Client: My target is growth arrest and DNA-damage-inducible protein-interacting protein 1 from Rhodanobacteraceae, or possibly one domain of it: MASRDWIDIESFEAINDTEQFDRPDIPRVEAVLSGAPERDWQQFFLVRARALEQSHPGLKMEILADRLGFHTRAAHAQETCLLVHEAVQGTNQDYAAQKAAEEKRIADRNQEVQELIAKMKDINADWPPARPAE

My starting nanobody, numbered sequentially along the chain, is: QWQLVESGGGLVQAGGSLRLSCTASGFTVSFYRMGWYRQTAGNEREWVAFIWQNGSTSYADSVKGRFTISRDNAKNTVYLQMNSLKPEDTAVYYCAASRGYSESSAHWGQGTPVTVSS

Modelled complex:
Amino acid sequence: MASRDWIDIESFEAINDTEQFDRPDIPRVEAVLSGAPERDWQQFFLVRARALEQSHPGLKMEILADRLGFHTRAAHAQETCLLVHEAVQGTNQDYAAQKAAEEKRIADRNQEVQELIAKMKDINADWPPARPAE
Amino acid sequence: QWQLVESGGGLVQAGGSLRLSCTASGFTVSFYRMGWYRQTAGNEREWVAFIWQNGSTSYADSVKGRFTISRDNAKNTVYLQMNSLKPEDTAVYYCAASRGYSESSAHWGQGTPVTVSS
């Protein structure tokens, strides 16, 4: 069973929209992803994508299914593809860090339960406490 | 004026097959991303399968290996072949057309209901 925790870009495809009635001013490219990313992965990606779009107006990155779409002109395509790659790789790292933190929280809680079990054994060994004087 | 008309829905037993059709008028299907979504009562509409302008396809994990999307440019029609159907595939199926990733720009059909009985 393949993990969806890490997304790679497998290739890029320029979209031939020359016959589309309502085509955008700047052409679209689609990165073919290794799989459809999970929702939490996509939320980390959105944060990075919006930050990148502030310094690169018109980039407009969107994910649908196993495709990541963005806009670029041919003169800037190599630079833009590298920026998109970096955003995907950064998202992979963000998502992996979230999962590691969740695993640690679960492990810490399980240890707390084991400590509580031991403490109740100690309490029960002396229970009940002495009755107060009547 | 864009128009999408779905057909082929109905009642089928689990393990059975159906083929949905979506015929477009007002535009050429090969110039746009075409796809199928489905919706159950009380839930968000979810994507099922897309056929991209260049003919490549994408499938949701829940249908991979069972459903096949295809396009017949001569008939301006997109198909969804649904095999090995399960009760959880019960939904209203919608055909959609879009030039981009935003669903706000999509054109939708009226939907065709599919019921898979156990």

How does it sit?

Consultant: All structures and outcomes here are computed predictions, so real binding may differ. The binder's W47 and F50 cover the target's L64 and A65. In CDR2, W52 rests against target E30 and R67, while N54, S56 and S58 make hydrogen bonds involving target E13, D66 and R67. In CDR3, R99 forms a salt bridge with target D22, and Y101 lies across the target's strands. CDR1's F31 and Y32 meet the loop carrying target Q20.

Client: What do F31K, S58D and R99W in the binder do to the strength of the complex?

Consultant: They are predicted to weaken it, so the start remains the parent sequence. No reliable pose emerges. Tryptophan cannot keep the salt bridge to target D22, and aspartate at 58 may repel target D66, but either explanation is an inference.

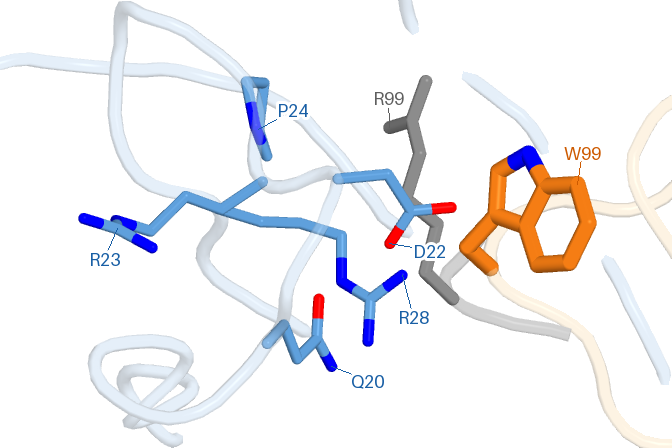
R99W overlaid on the parent's pose near target D22 and R28, with the old side chain gray, the new one orange and target residues blue. Dashes in these pictures mark polar contacts in a single prediction; the text follows the consensus of the predictions, so the two can differ.

Client: Rate W52F, Y101L and S102G: helps, hurts, or neutral?

Consultant: Hurts, by prediction. The parent's W52 and Y101 both lean on target E30, and Y101 hydrogen-bonds to it, while S102 only grazes target E62. Smaller side chains may cover these strands less well, though the new placement is uncertain.

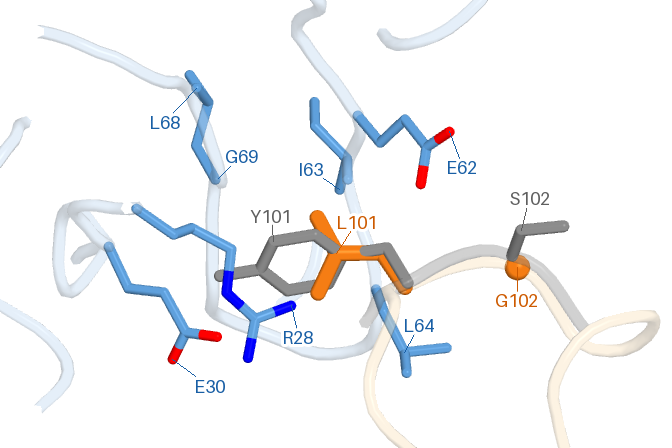
Y101L and S102G near target E30, E62 and L64.

Client: Where does the design with F31N, Y32A and Y101L land relative to the parent sequence?

Consultant: Above it in the predictions, so it becomes the parent sequence. Positions 31 and 32 largely let go of target E19 and Q20. Binder L101 makes a backbone hydrogen bond to target E62 and nestles against target I63, L64 and L68, and binder E103 now reaches L64 too. That nonpolar contact may offset the losses, but Y101L was also in the previous design, so its value seems to depend on context.

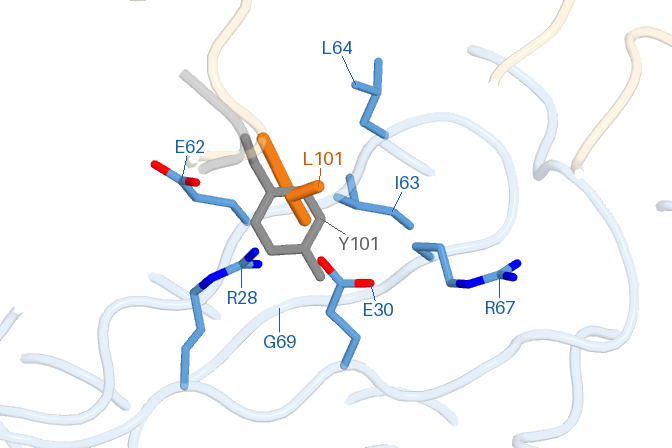
Y101L beside target E62, I63 and L64.

Client: Would R33K with S58D be considered affinity-maturing?

Consultant: No, predicted affinity erodes sharply, and the binder has no dependable placement. In the parent, R33 pairs with target E30, and S58 hydrogen-bonds to target D66 and R67. Lysine keeps the charge with less reach, while aspartate would put one acid beside another. Either could contribute.

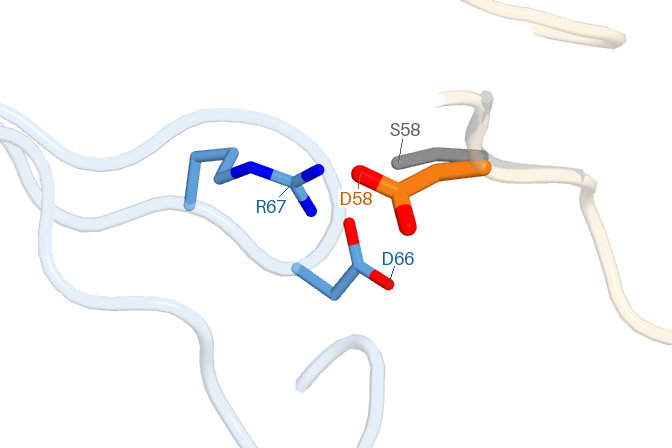
S58D superimposed on the parent's pose beside target D66 and R67.

Client: Would ordering F50R, N54R and R99K give me a better binder than I have now?

Consultant: No, expect a far worse one. These changes disturb packing on target L64 and A65, a hydrogen bond to target E13 and the salt bridge to target D22. The new pose is unresolved, but a charged arginine at 50 seems poorly suited to that nonpolar patch.

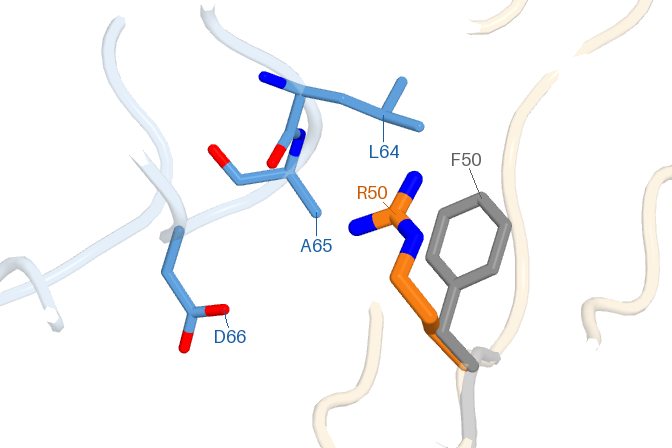
F50R placed on the parent's pose by target L64, A65 and D66.

Client: What do N31F, L101Y and S102K do to the strength of the complex?

Consultant: They weaken the modelled complex. The parent's L101 fits against target I63 and L64, whereas N31 and S102 make only glancing contact. With no trustworthy pose for this design, the contacts don't explain the drop.

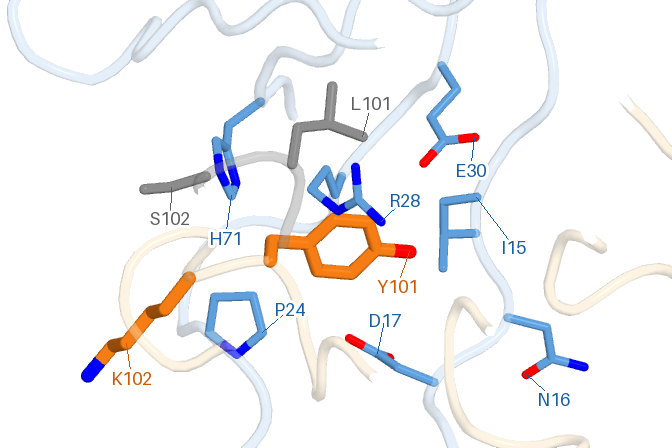
L101Y and S102K overlaid on the parent's pose, with target P24, R28, E30 and H71.

Client: How do you rate R33W, S58N and R99S?

Consultant: They hurt badly in the prediction, leaving no clear pose. The parent's R33 and R99 pair with target E30 and D22, respectively, and neither replacement is charged. Losing those attractions to an acidic surface is a plausible cause, though S58N may also upset the bonds to target D66 and R67.

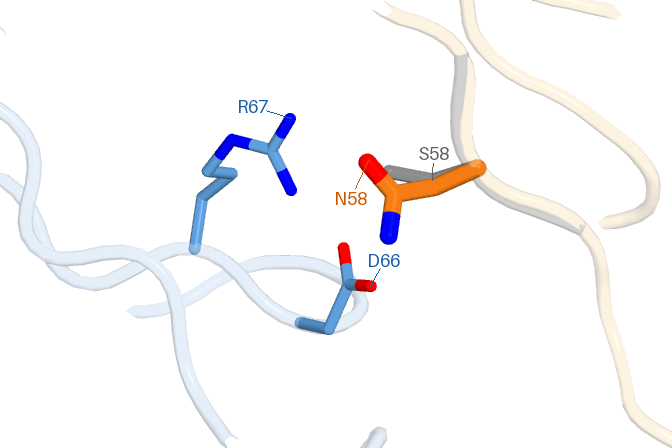
S58N on the parent's pose, next to target D66 and R67.

Client: Where do W52F, Q53Y and G100T land against the parent sequence?

Consultant: Below it, as computed. The parent's W52 lies against target R67, Q53 has no steady partner, and G100 skims target E62. Phenylalanine offers arginine a smaller ring face, and threonine may restrict the CDR3 backbone, but no firm pose supports either idea.

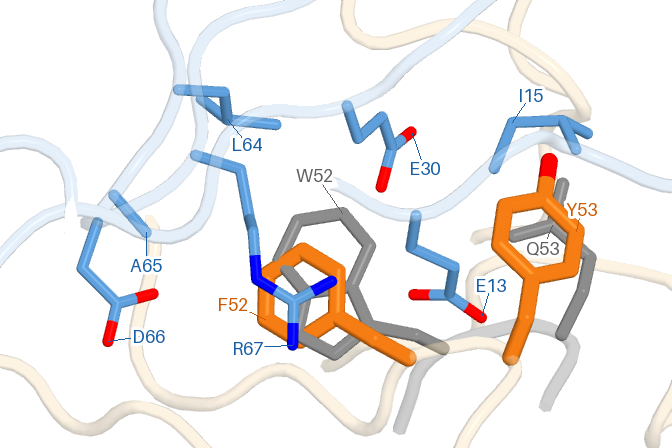
W52F and Q53Y with target E13, I15, L64 and R67.

Client: Would N54P, S58Y and S102D count as affinity maturation?

Consultant: No, modelled affinity falls steeply, and the binding geometry is uncertain. Proline cannot reproduce the side-chain bond to target E13, tyrosine may crowd target D66 and R67, and aspartate brings negative charge toward target E62. Their effects can't be separated.

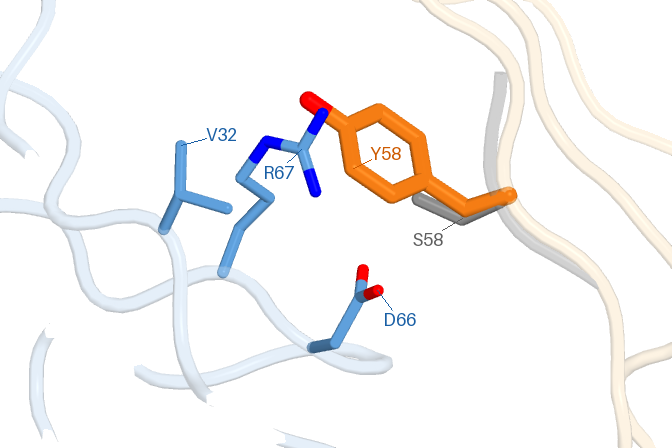
S58Y laid over the parent's pose near target V32, D66 and R67.

Client: Would ordering N31F, L101Y and A106L get me a better binder?

Consultant: Yes, a better one by prediction, and this is the new parent sequence. Binder F31 brushes target E19 and Q20, and Y101 rests on target R28 and E62. Binder L106 just reaches target L64, which gains contact with binder W52 and loses it with E103. The same N31F and L101Y fared worse alongside S102K, so A106L is the better companion here, perhaps because it adds nonpolar surface near target L64.

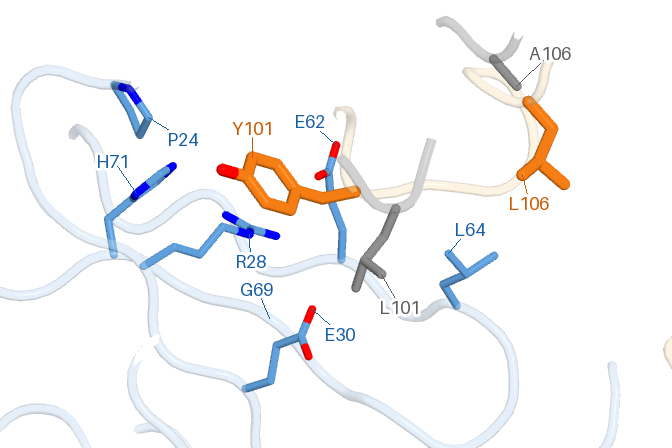
L101Y and A106L near target R28, E62 and L64.

Client: What do F50I and R99Y do to the complex's strength?

Consultant: They are expected to weaken it. Binder I50 still meets target L64 but no longer A65, and Y99 lies against target D22 without the salt bridge. This suggests that the ring's breadth at 50, the charge at 99, or both are useful.

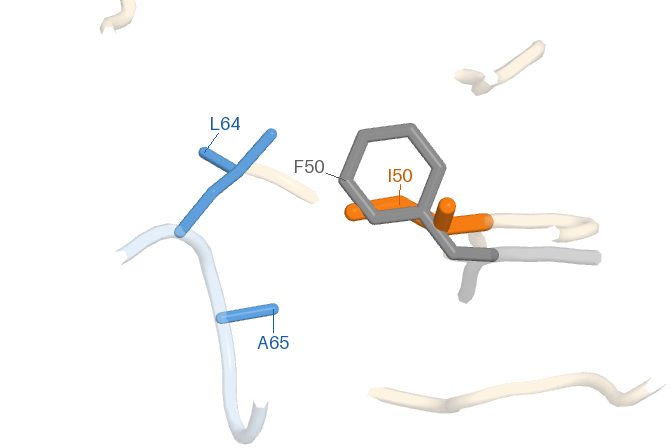
F50I beside target L64 and A65.

Client: Do S58D and L106F help, hurt, or make no difference?

Consultant: They hurt greatly, with no convincing pose predicted. The parent's S58 hydrogen-bonds to target D66, so charge repulsion is again a suspect. A bulkier ring at 106 might also fit poorly beside target L64.

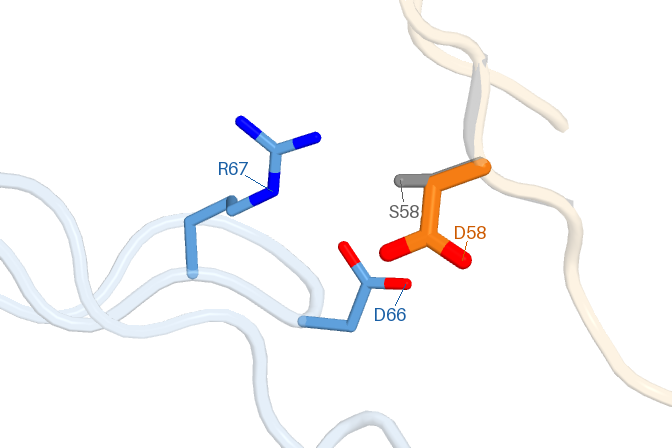
S58D set on the parent's pose, with target D66 and R67.

Client: Where does the F31N, W52F and Y101L design land?

Consultant: Far below the parent sequence in the predictions. The parent's W52 spans target L64, A65 and R67, Y101 meets target R28 and E62, and F31 grazes target Q20. Shrinking them together may remove too much surface, although the new contacts are unknown. F31N and Y101L were part of an earlier gain, which casts suspicion on W52F without isolating it.

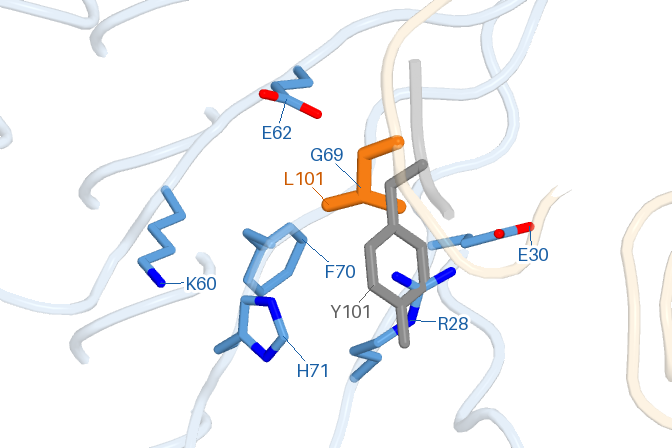
Y101L among target R28, E30, E62 and H71.

Client: Would R33H with S102K be considered affinity-maturing?

Consultant: Yes, predicted affinity rises substantially, and this becomes the parent sequence. Binder H33 gives up the salt bridge to target E30 and only grazes it, while K102 settles against target E62, which serine scarcely reached. Hydrogen bonds appear from binder Q53 to the backbone of target N16, from S58 to target R67, and from R99's backbone to target R28. Lysine may suit the acidic neighbor, and histidine may let the loops seat better. S102K was also in a losing design, so neither change earns the credit alone.

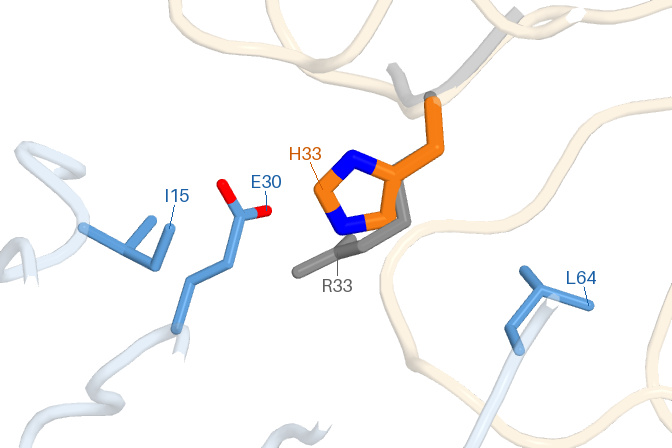
R33H near target I15, E30 and L64.

Client: If I order H33R, W52Y and N54G, do I get a better binder?

Consultant: No, a much worse one is predicted. Binder R33 regains its salt bridge to target E30, but the pose shifts. Y52 hydrogen-bonds to target D66 and no longer covers target L64 and A65, G54 loses target E13, and the hydrogen bonds just gained disappear. The salt bridge apparently cannot compensate.

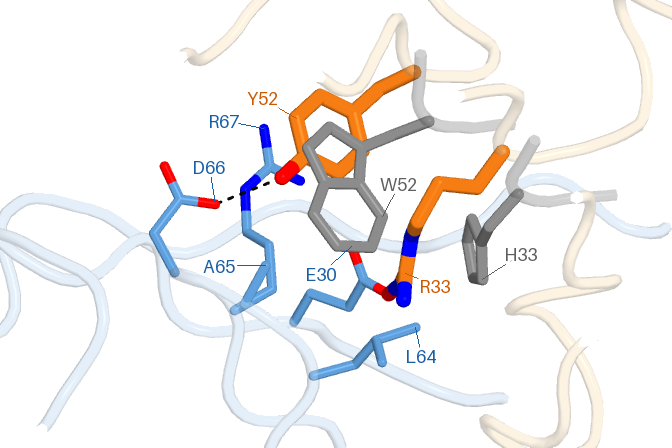
W52Y and H33R with target E30, L64, D66 and R67.

Client: What do R99W and G100I do to binding strength?

Consultant: They weaken it greatly, as modelled. The parent's R99 hydrogen-bonds to target R28 and to the backbone of target D22, whereas W99 finds no steady partner. Binder I100 reaches target I15, but the binder moves, with Y101 leaving target E30 and S58 losing target R67. The added nonpolar bulk seems a poor trade for those polar contacts.

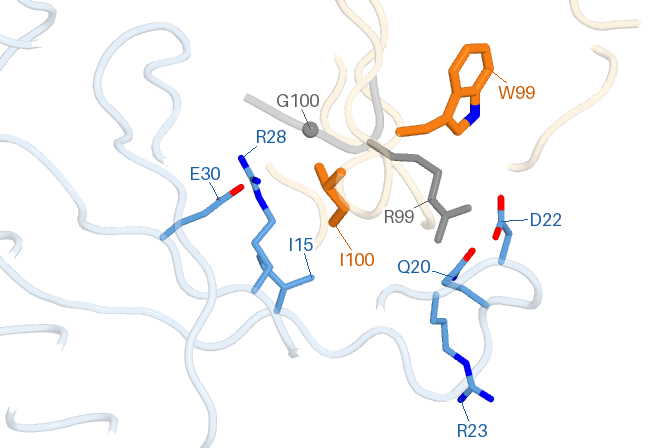
R99W and G100I near target I15, D22 and R28.

Client: How would you rate F50T, S58Y and K102N?

Consultant: They hurt severely in the prediction, and no pose is well supported. Threonine would cover less of target L64 and A65, tyrosine may not fit beside target D66 and R67, and asparagine removes the positive charge next to target E62.

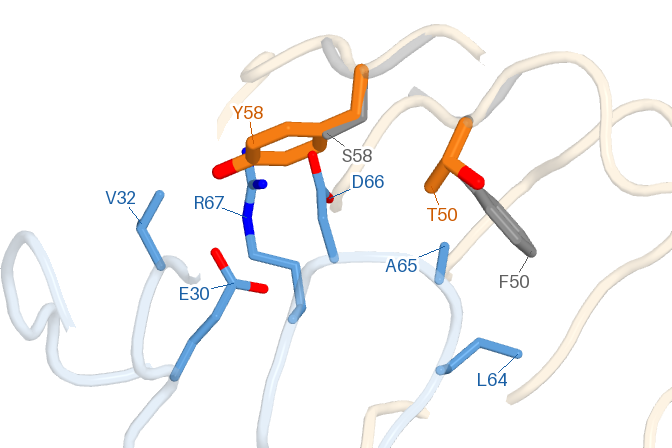
S58Y and F50T overlaid on the parent's pose by target L64, A65, D66 and R67.

Client: Which design is best overall?

Consultant: The one that introduced R33H and S102K. It differs from the start by Y32A, R33H, S102K and A106L, is predicted to be far better, and has a confidently modelled interface. Its sequence is: QWQLVESGGGLVQAGGSLRLSCTASGFTVSFAHMGWYRQTAGNEREWVAFIWQNGSTSYADSVKGRFTISRDNAKNTVYLQMNSLKPEDTAVYYCAASRGYKESSLHWGQGTPVTVSS

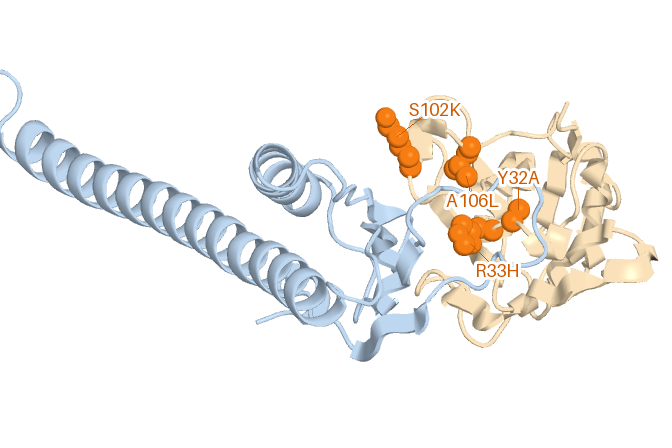
The whole final complex, with the target pale blue, the binder pale orange and side chains that differ from the start as orange spheres.

Client: So what does this target want from a binder?

Consultant: The predictions favor nonpolar cover for target L64 and A65, surrounded by well-placed polar contacts. Binder W47, F50 and W52 supply broad aromatic surfaces, with L106 alongside. Small polar side chains at binder 54, 56 and 58 bond to target E13, D66 and R67. Arginine at 99 engages target D22 and R28. Tyrosine at 101 spans the strands and bonds to target E30, although leucine serves in one background. Histidine at 33 is favored together with lysine at 102, and position 32 can do without its ring.

The predictions disfavor designs that put an acid or a bulky ring at 58, shrink W52, or replace F50, N54 or R99. Those changes always come with others, so each warning rests on a recurring pattern. Overall, the predictions favor keeping the CDR2 surface and R99 intact while adjusting the residues around them.